Side-chain swaps in a nanobody directed at a Dyadobacter HicB antitoxin

The surface covered by this nanobody (VHH) is a face of β-strands, with an adjoining helix, on a HicB family antitoxin from a type II toxin-antitoxin system of Dyadobacter. It presents hydrophobic side chains, accessible backbone groups and several acidic residues.

Target sequence: MKKPKIVLEVIKEEDGFSAIADIDDKFIGTQGDNMDELKQNILEVVNLTFSEDGFTYSIDEIELRLPIEKPETLLH

Starting binder sequence: QLQLVESGGGLVQAGGSLRLSCTASGSIYAAGWFRQGPGKEREFVAVIFSNGRITYYVDSVKGRFTISRDNAKNTLYLQMNSLKSEDTAVYYCAAEDLYDIGSDYWGKGTRVTVSS

Numbering is sequential along each chain and follows no antibody scheme. Every structure and effect reported here is computed rather than measured.

At the start, target Phe27 contacts many binder residues, including Ala30, Phe34, Phe44, Val47 and Ala94, while target Ile20 meets binder Phe44, Val47, Phe49 and Tyr56. Binder Arg42 forms salt bridges with target Asp22 and Asp25. Each step applies one or more swaps to the running best and is compared with it.

Step 1. In silico, the E96Q variant's affinity improves over the starting design. At the base of the binder's CDR3 loop, Gln96 lies against target Phe27, Ile28 and Gly29 and hydrogen-bonds to the Gly29 backbone, just as the glutamate does. The amide probably fills this role without the cost of partly burying a charge. Binder Arg53 and Trp106 also gain contacts with target Glu13 and Asp22, respectively. E96Q is carried forward.

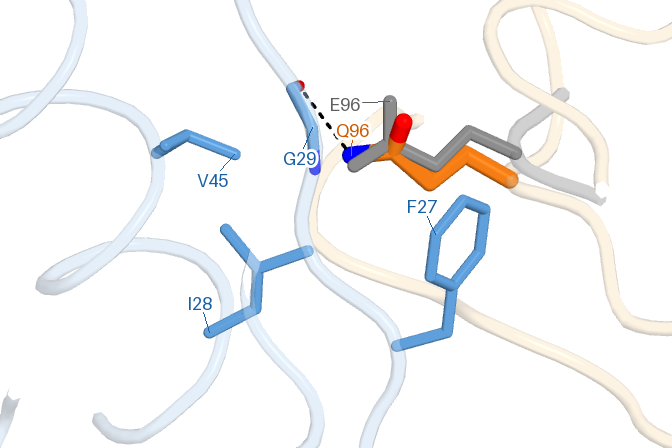
E96Q, with the old side chain in gray, the new one in orange and target Phe27, Ile28, Gly29 and Val45 in blue. These views use one predicted model apiece and draw its polar contacts as dashes; the text counts only contacts that most of the models share.

Step 2. The swap modeled here is Y99S, and it appears to impair binding severely. Neither tyrosine nor serine at this CDR3 position makes lasting contact with the target, so direct contacts do not explain the loss. The aromatic ring may support the loop's own shape.

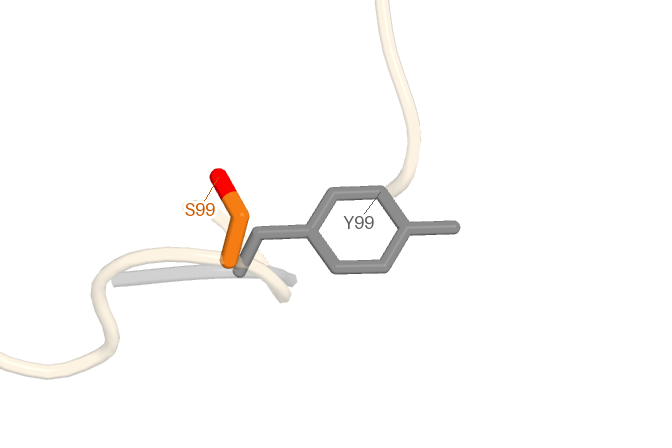
Y99S, with no target residue near enough to be drawn.

Step 3. Predicted affinity for Q96K is severely compromised. The model gives no reliable placement for the lysine variant, whereas binder Gln96 sits closely against the target strand. A longer, positively charged side chain plausibly fits poorly beside target Phe27 and Ile28.

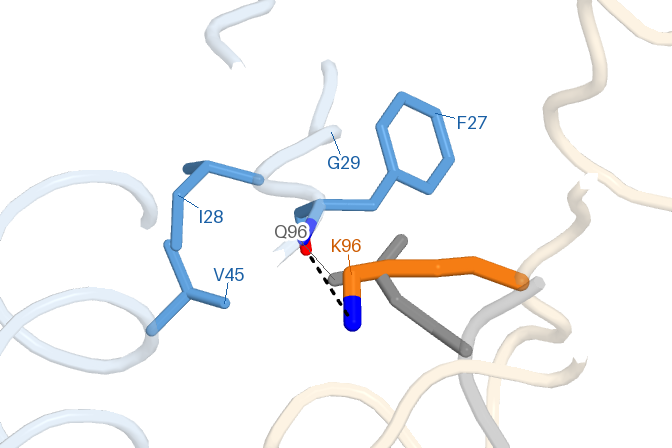
Q96K with target Phe27, Ile28, Gly29 and Val45.

Step 4. The D100N + I101L variant's computed affinity is on par with the running best. Binder position 100 has no persistent target contact in either form. Binder Ile101 rests on Val45 of the target helix, while Leu101 only grazes Val45 and Thr49. This part of CDR3 seems to tolerate conservative changes, but the pair is not adopted.

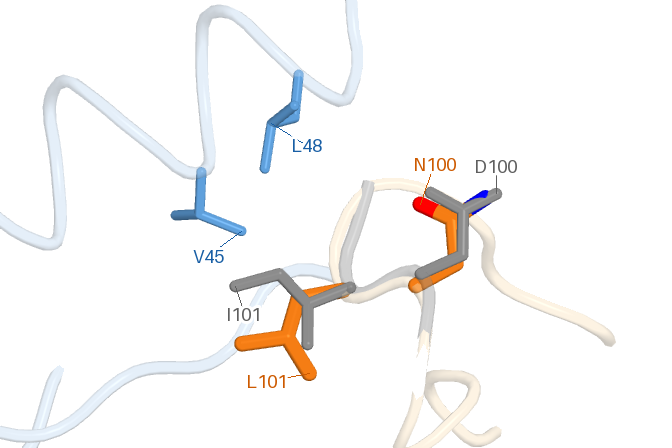
D100N + I101L with target Val45 and Leu48.

Step 5. When A30G is modeled, it appears to impair binding. The methyl group of binder Ala30 rests against target Phe27, and glycine leaves only a marginal contact. Lost hydrophobic packing and a more flexible backbone could both contribute. The contacts that binder Arg53 and Trp106 acquire in step 1 also disappear.

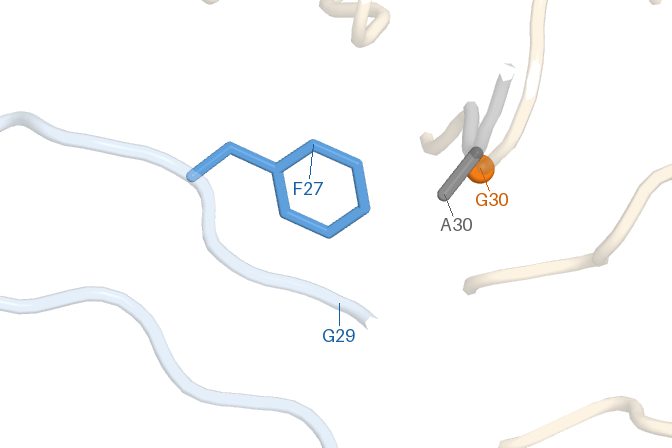
A30G with target Phe27 and Gly29.

Step 6. For N51D + Q96R, predicted affinity is heavily compromised. In the running best, binder Asn51 only brushes target Gln31, while Gln96 is bonded to the target backbone. The variant cannot be placed with confidence. The swaps are not separated here, although the resemblance to step 3 suggests that a long cationic side chain is unsuitable at position 96.

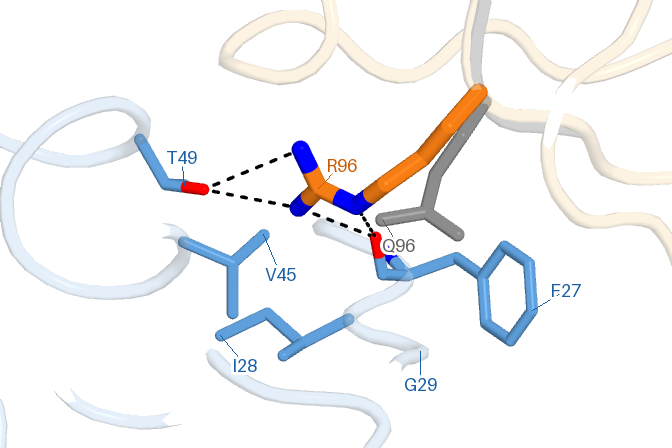
Q96R with target Phe27, Ile28, Gly29, Val45 and Thr49.

Step 7. In silico, the G32P variant's affinity declines sharply relative to the running best. Binder Gly32 lies just within reach of target Phe27, and with proline no dependable arrangement of the complex emerges. Proline restricts the backbone and removes an amide hydrogen, so it may distort the binder's structure beneath the target's ring.

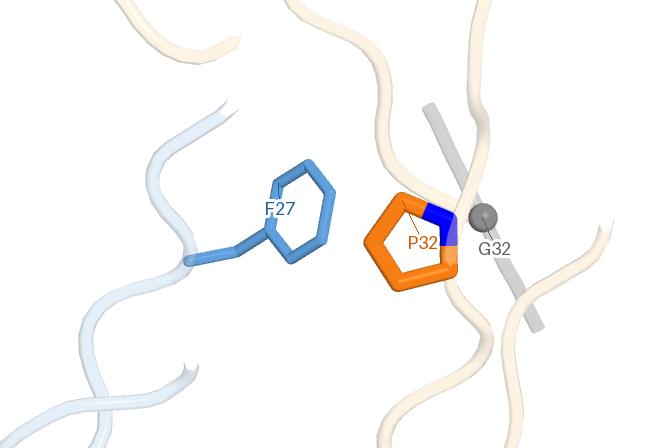
G32P with target Phe27.

Step 8. The pair modeled in this case is I101L + D104S, and it appears to enhance binding. Binder Leu101 again only skims the target helix. Ser104 keeps the aspartate's packing and backbone hydrogen bond with target Phe27 but gives up contact with Lys26. Shedding a negative charge near an acidic surface may help, and step 4 hints that I101L contributes little, but D104S is not tested alone. Both swaps join E96Q in the running best.

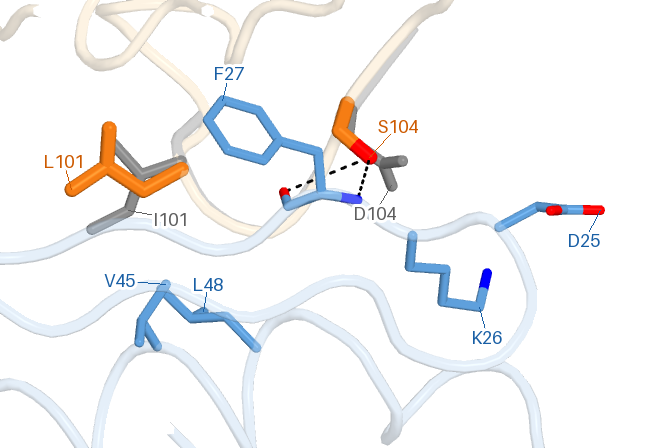
I101L + D104S with target Asp25, Lys26, Phe27, Val45 and Leu48.

Step 9. Expected affinity for A94T + L101Q is greatly compromised. Binder Thr94 contacts target Phe27 as alanine does, and Gln101 touches the target helix as lightly as leucine. Elsewhere, binder Thr55 loses its hydrogen bond to target Ser18. The branched threonine might crowd Phe27, or glutamine might be too polar beside target Val45, and the two effects cannot be told apart.

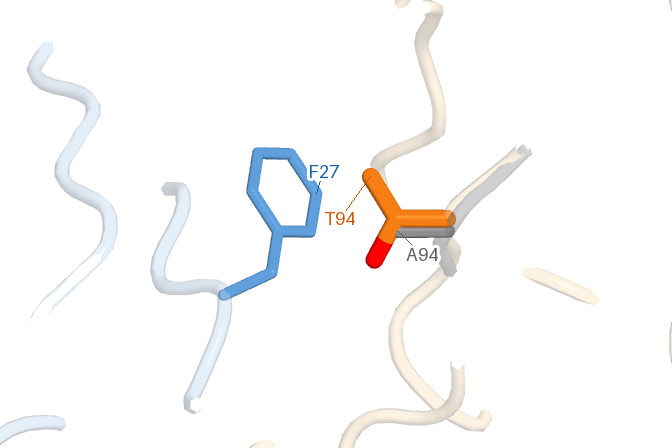
A94T with target Phe27.

Step 10. The Y56I variant's computed affinity declines relative to the running best. Binder Tyr56 lies against target Ile20, whereas isoleucine contacts target Ile11 instead. Binder Phe44 also loses target Ala21, Asp22 and Phe27. The tyrosine ring therefore seems both to cover Ile20 and to help seat the neighboring part of the binder.

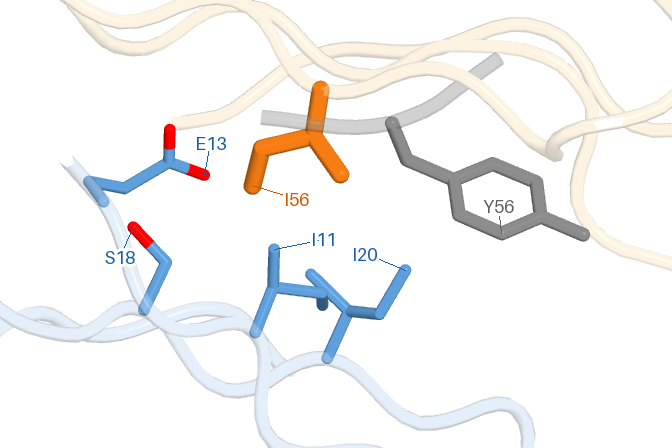
Y56I with target Ile11, Glu13, Ser18 and Ile20.

Step 11. As modeled, V47S appears to impair binding greatly. Binder Val47 packs against target Ile20, which the smaller, polar serine scarcely reaches, and binder Phe44 loses the same contacts as in step 10. A hydroxyl is probably a poor substitute for valine's methyl groups within this hydrophobic cluster.

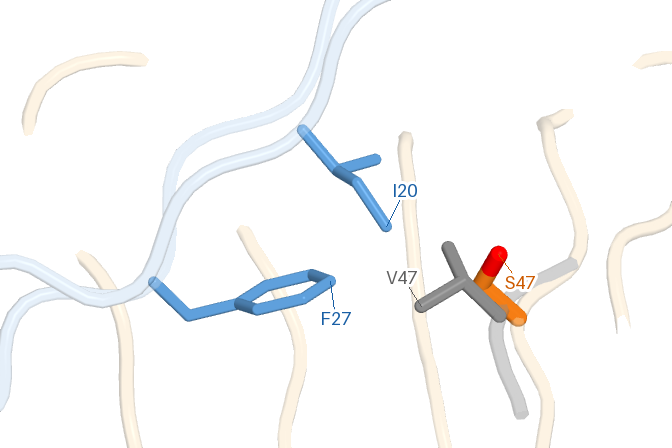
V47S with target Ile20 and Phe27.

Step 12. Predicted affinity for G102E is strongly compromised. Binder Gly102, in CDR3, makes only glancing contact with Leu48 and Thr49 of the target helix. Glutamate packs against both, but binder Arg53 and Thr55 lose interactions with target Glu13. The added contact may come at the price of placing a charge beside a leucine and shifting the binder.

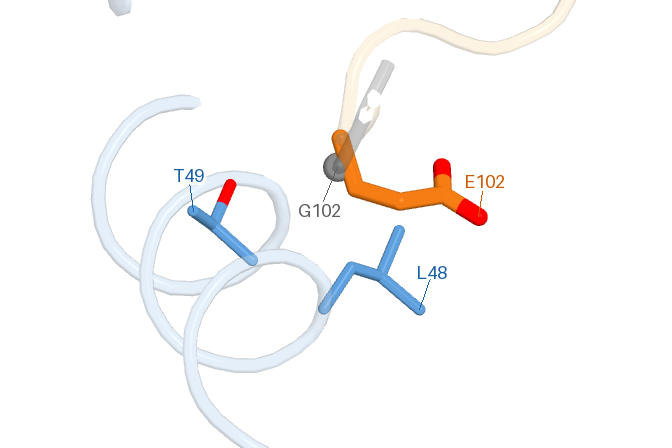
G102E with target Leu48 and Thr49.

Step 13. In silico, the F49Y variant's affinity falls far below that of the running best. Binder Phe49 spans target Ser18, Ile20, Gly29, Thr30 and Gln31. Tyrosine adds hydrogen bonds to the backbone of target Ala19 and Thr30 but loses Ile20. The new bonds apparently fail to repay the burial of a hydroxyl and the loss of hydrophobic packing.

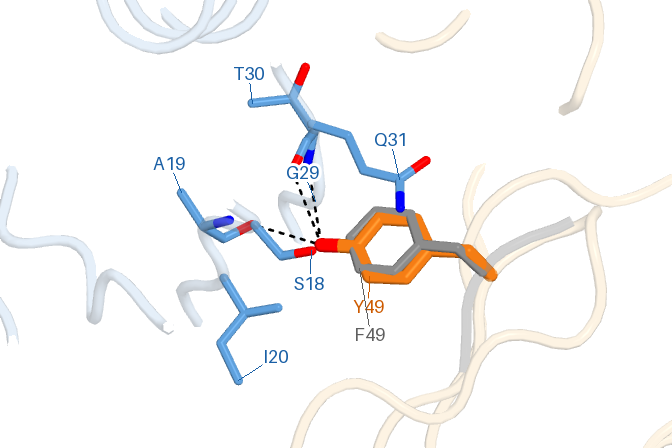
F49Y with target Ser18, Ala19, Ile20, Gly29, Thr30 and Gln31.

Step 14. The swap modeled here is N51D, and it appears to leave binding essentially unaffected. Asparagine and aspartate at this binder CDR2 position both just brush target Gln31, consistent with a peripheral site where a charge can stay hydrated. This points further toward Q96R as the cause of the loss in step 6. N51D is not retained.

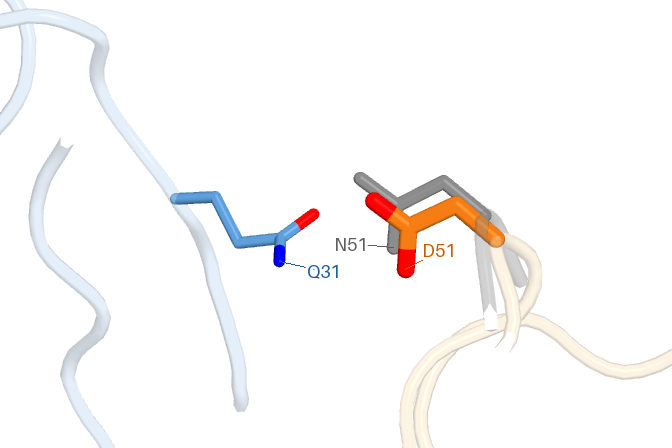
N51D with target Gln31.

Step 15. Predicted affinity for I28T is improved. Neither residue at this binder CDR1 position contacts the target consistently, so the effect is presumably indirect, perhaps through loop conformation. Elsewhere, binder Tyr29 gains a hydrogen bond to target Gln31, binder Val47 reaches target Phe27, and binder Arg53 forms a salt bridge with target Glu13. I28T is carried forward.

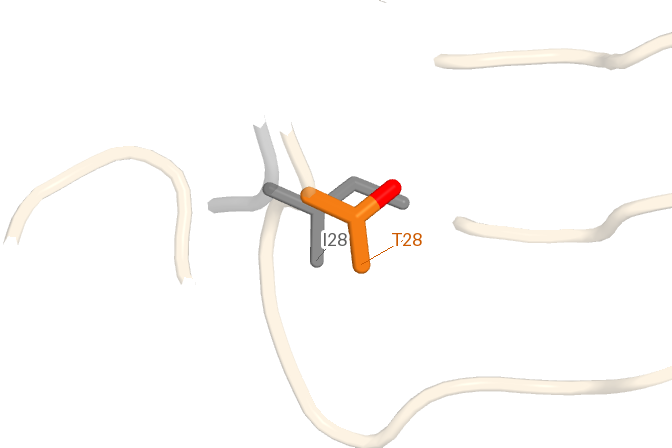
I28T, with no target residue near enough to be drawn.

Step 16. With Thr28 now in the binder, the N51D variant's computed affinity is on par with the running best. Contact with target Gln31 remains marginal before and after the swap, and nothing else is gained or lost. The position again seems indifferent to the added charge, and asparagine stays.

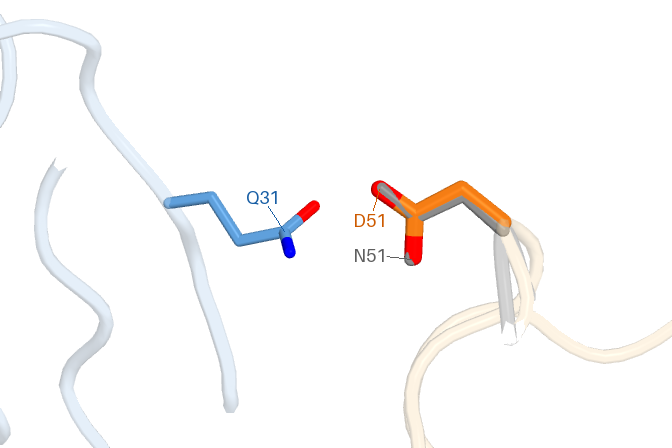
N51D beside target Gln31.

Step 17. When G102K is modeled, it appears to impair binding. Lysine lies against target Leu48 and Thr49, which glycine hardly reaches. Since both charges are unfavorable here, added bulk or the loss of glycine's backbone freedom is the likely shared cause. The larger penalty for glutamate may reflect the target's acidic character.

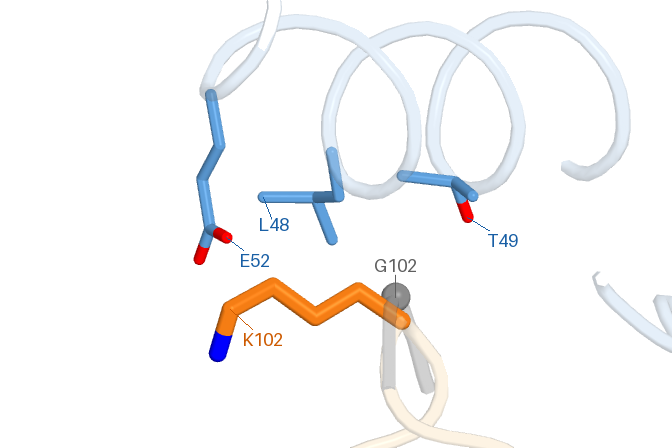
G102K with target Leu48, Thr49 and Glu52.

Step 18. For Y29T, expected affinity is severely compromised. Binder Tyr29, in CDR1, hydrogen-bonds to target Gln31, while the shorter threonine holds no stable contact. Binder Arg53 and Thr55 also lose their polar bonds to target Glu13 as binder Ile54 comes into contact with that region. The tyrosine may thus help position the adjacent CDR2 loop.

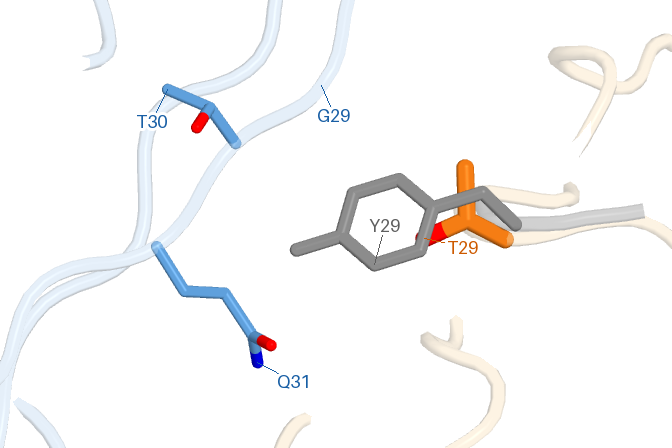
Y29T with target Gly29, Thr30 and Gln31.

Step 19. In silico, the A94H variant's affinity declines steeply relative to the running best. Binder His94 keeps alanine's contact with target Phe27 and adds target Lys26. However, the salt bridges from binder Arg42 to target Asp22 and from binder Arg53 to target Glu13 are lost. The ring is probably too large for the space and displaces the binder.

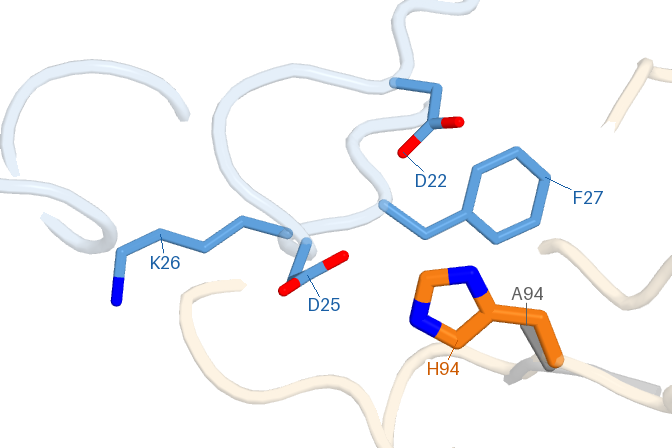
A94H with target Asp22, Asp25, Lys26 and Phe27.

The best design overall is that of step 15, which carries I28T + E96Q + I101L + D104S. It is predicted to bind far better than the starting design, and its interface is modeled with confidence.

Final binder sequence: QLQLVESGGGLVQAGGSLRLSCTASGSTYAAGWFRQGPGKEREFVAVIFSNGRITYYVDSVKGRFTISRDNAKNTLYLQMNSLKSEDTAVYYCAAQDLYDLGSSYWGKGTRVTVSS

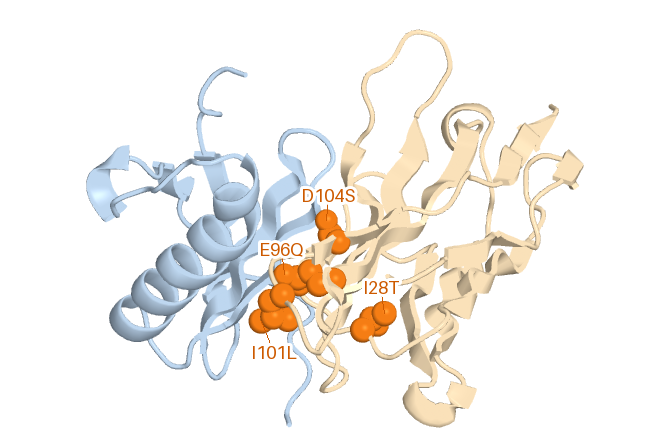
The final complex, with the target in pale blue, the binder in pale orange and side chains that differ from the start as orange spheres.

The predictions favor a binder that covers target Ile20 and Phe27 with a closely fitted hydrophobic surface. Binder Phe34, Phe44, Val47, Phe49 and Tyr56 supply the larger side chains, while Ala30, Gly32 and Ala94 appear to leave room for the Phe27 ring. Along the target strand, the favored design uses neutral polar residues, with binder Gln96 and Ser104 bonding to the backbone of target Gly29 and Phe27, respectively.

Positive charge appears best placed where it meets the target's acids, as with binder Arg42 at target Asp22 and Asp25, and binder Arg53 at target Glu13 and Asp15. Hydrogen bonds complete the interface, from binder Tyr29 to target Gln31, binder Thr55 to target Glu13 and Ser18, and binder Trp106 to the backbone of target Asp25. Binder Thr28 and Tyr99 are favored even without direct contacts.

On the binder, the predictions argue against charge at position 96, proline at 32, bulk at 94 and long charged side chains at 102. They also disfavor adding a hydroxyl to Phe49 or shrinking Tyr29, Ala30, Val47 or Tyr56. Extra contacts at one position bring no predicted gain in steps 12, 13 and 19, where established packing or polar bonds are lost in exchange.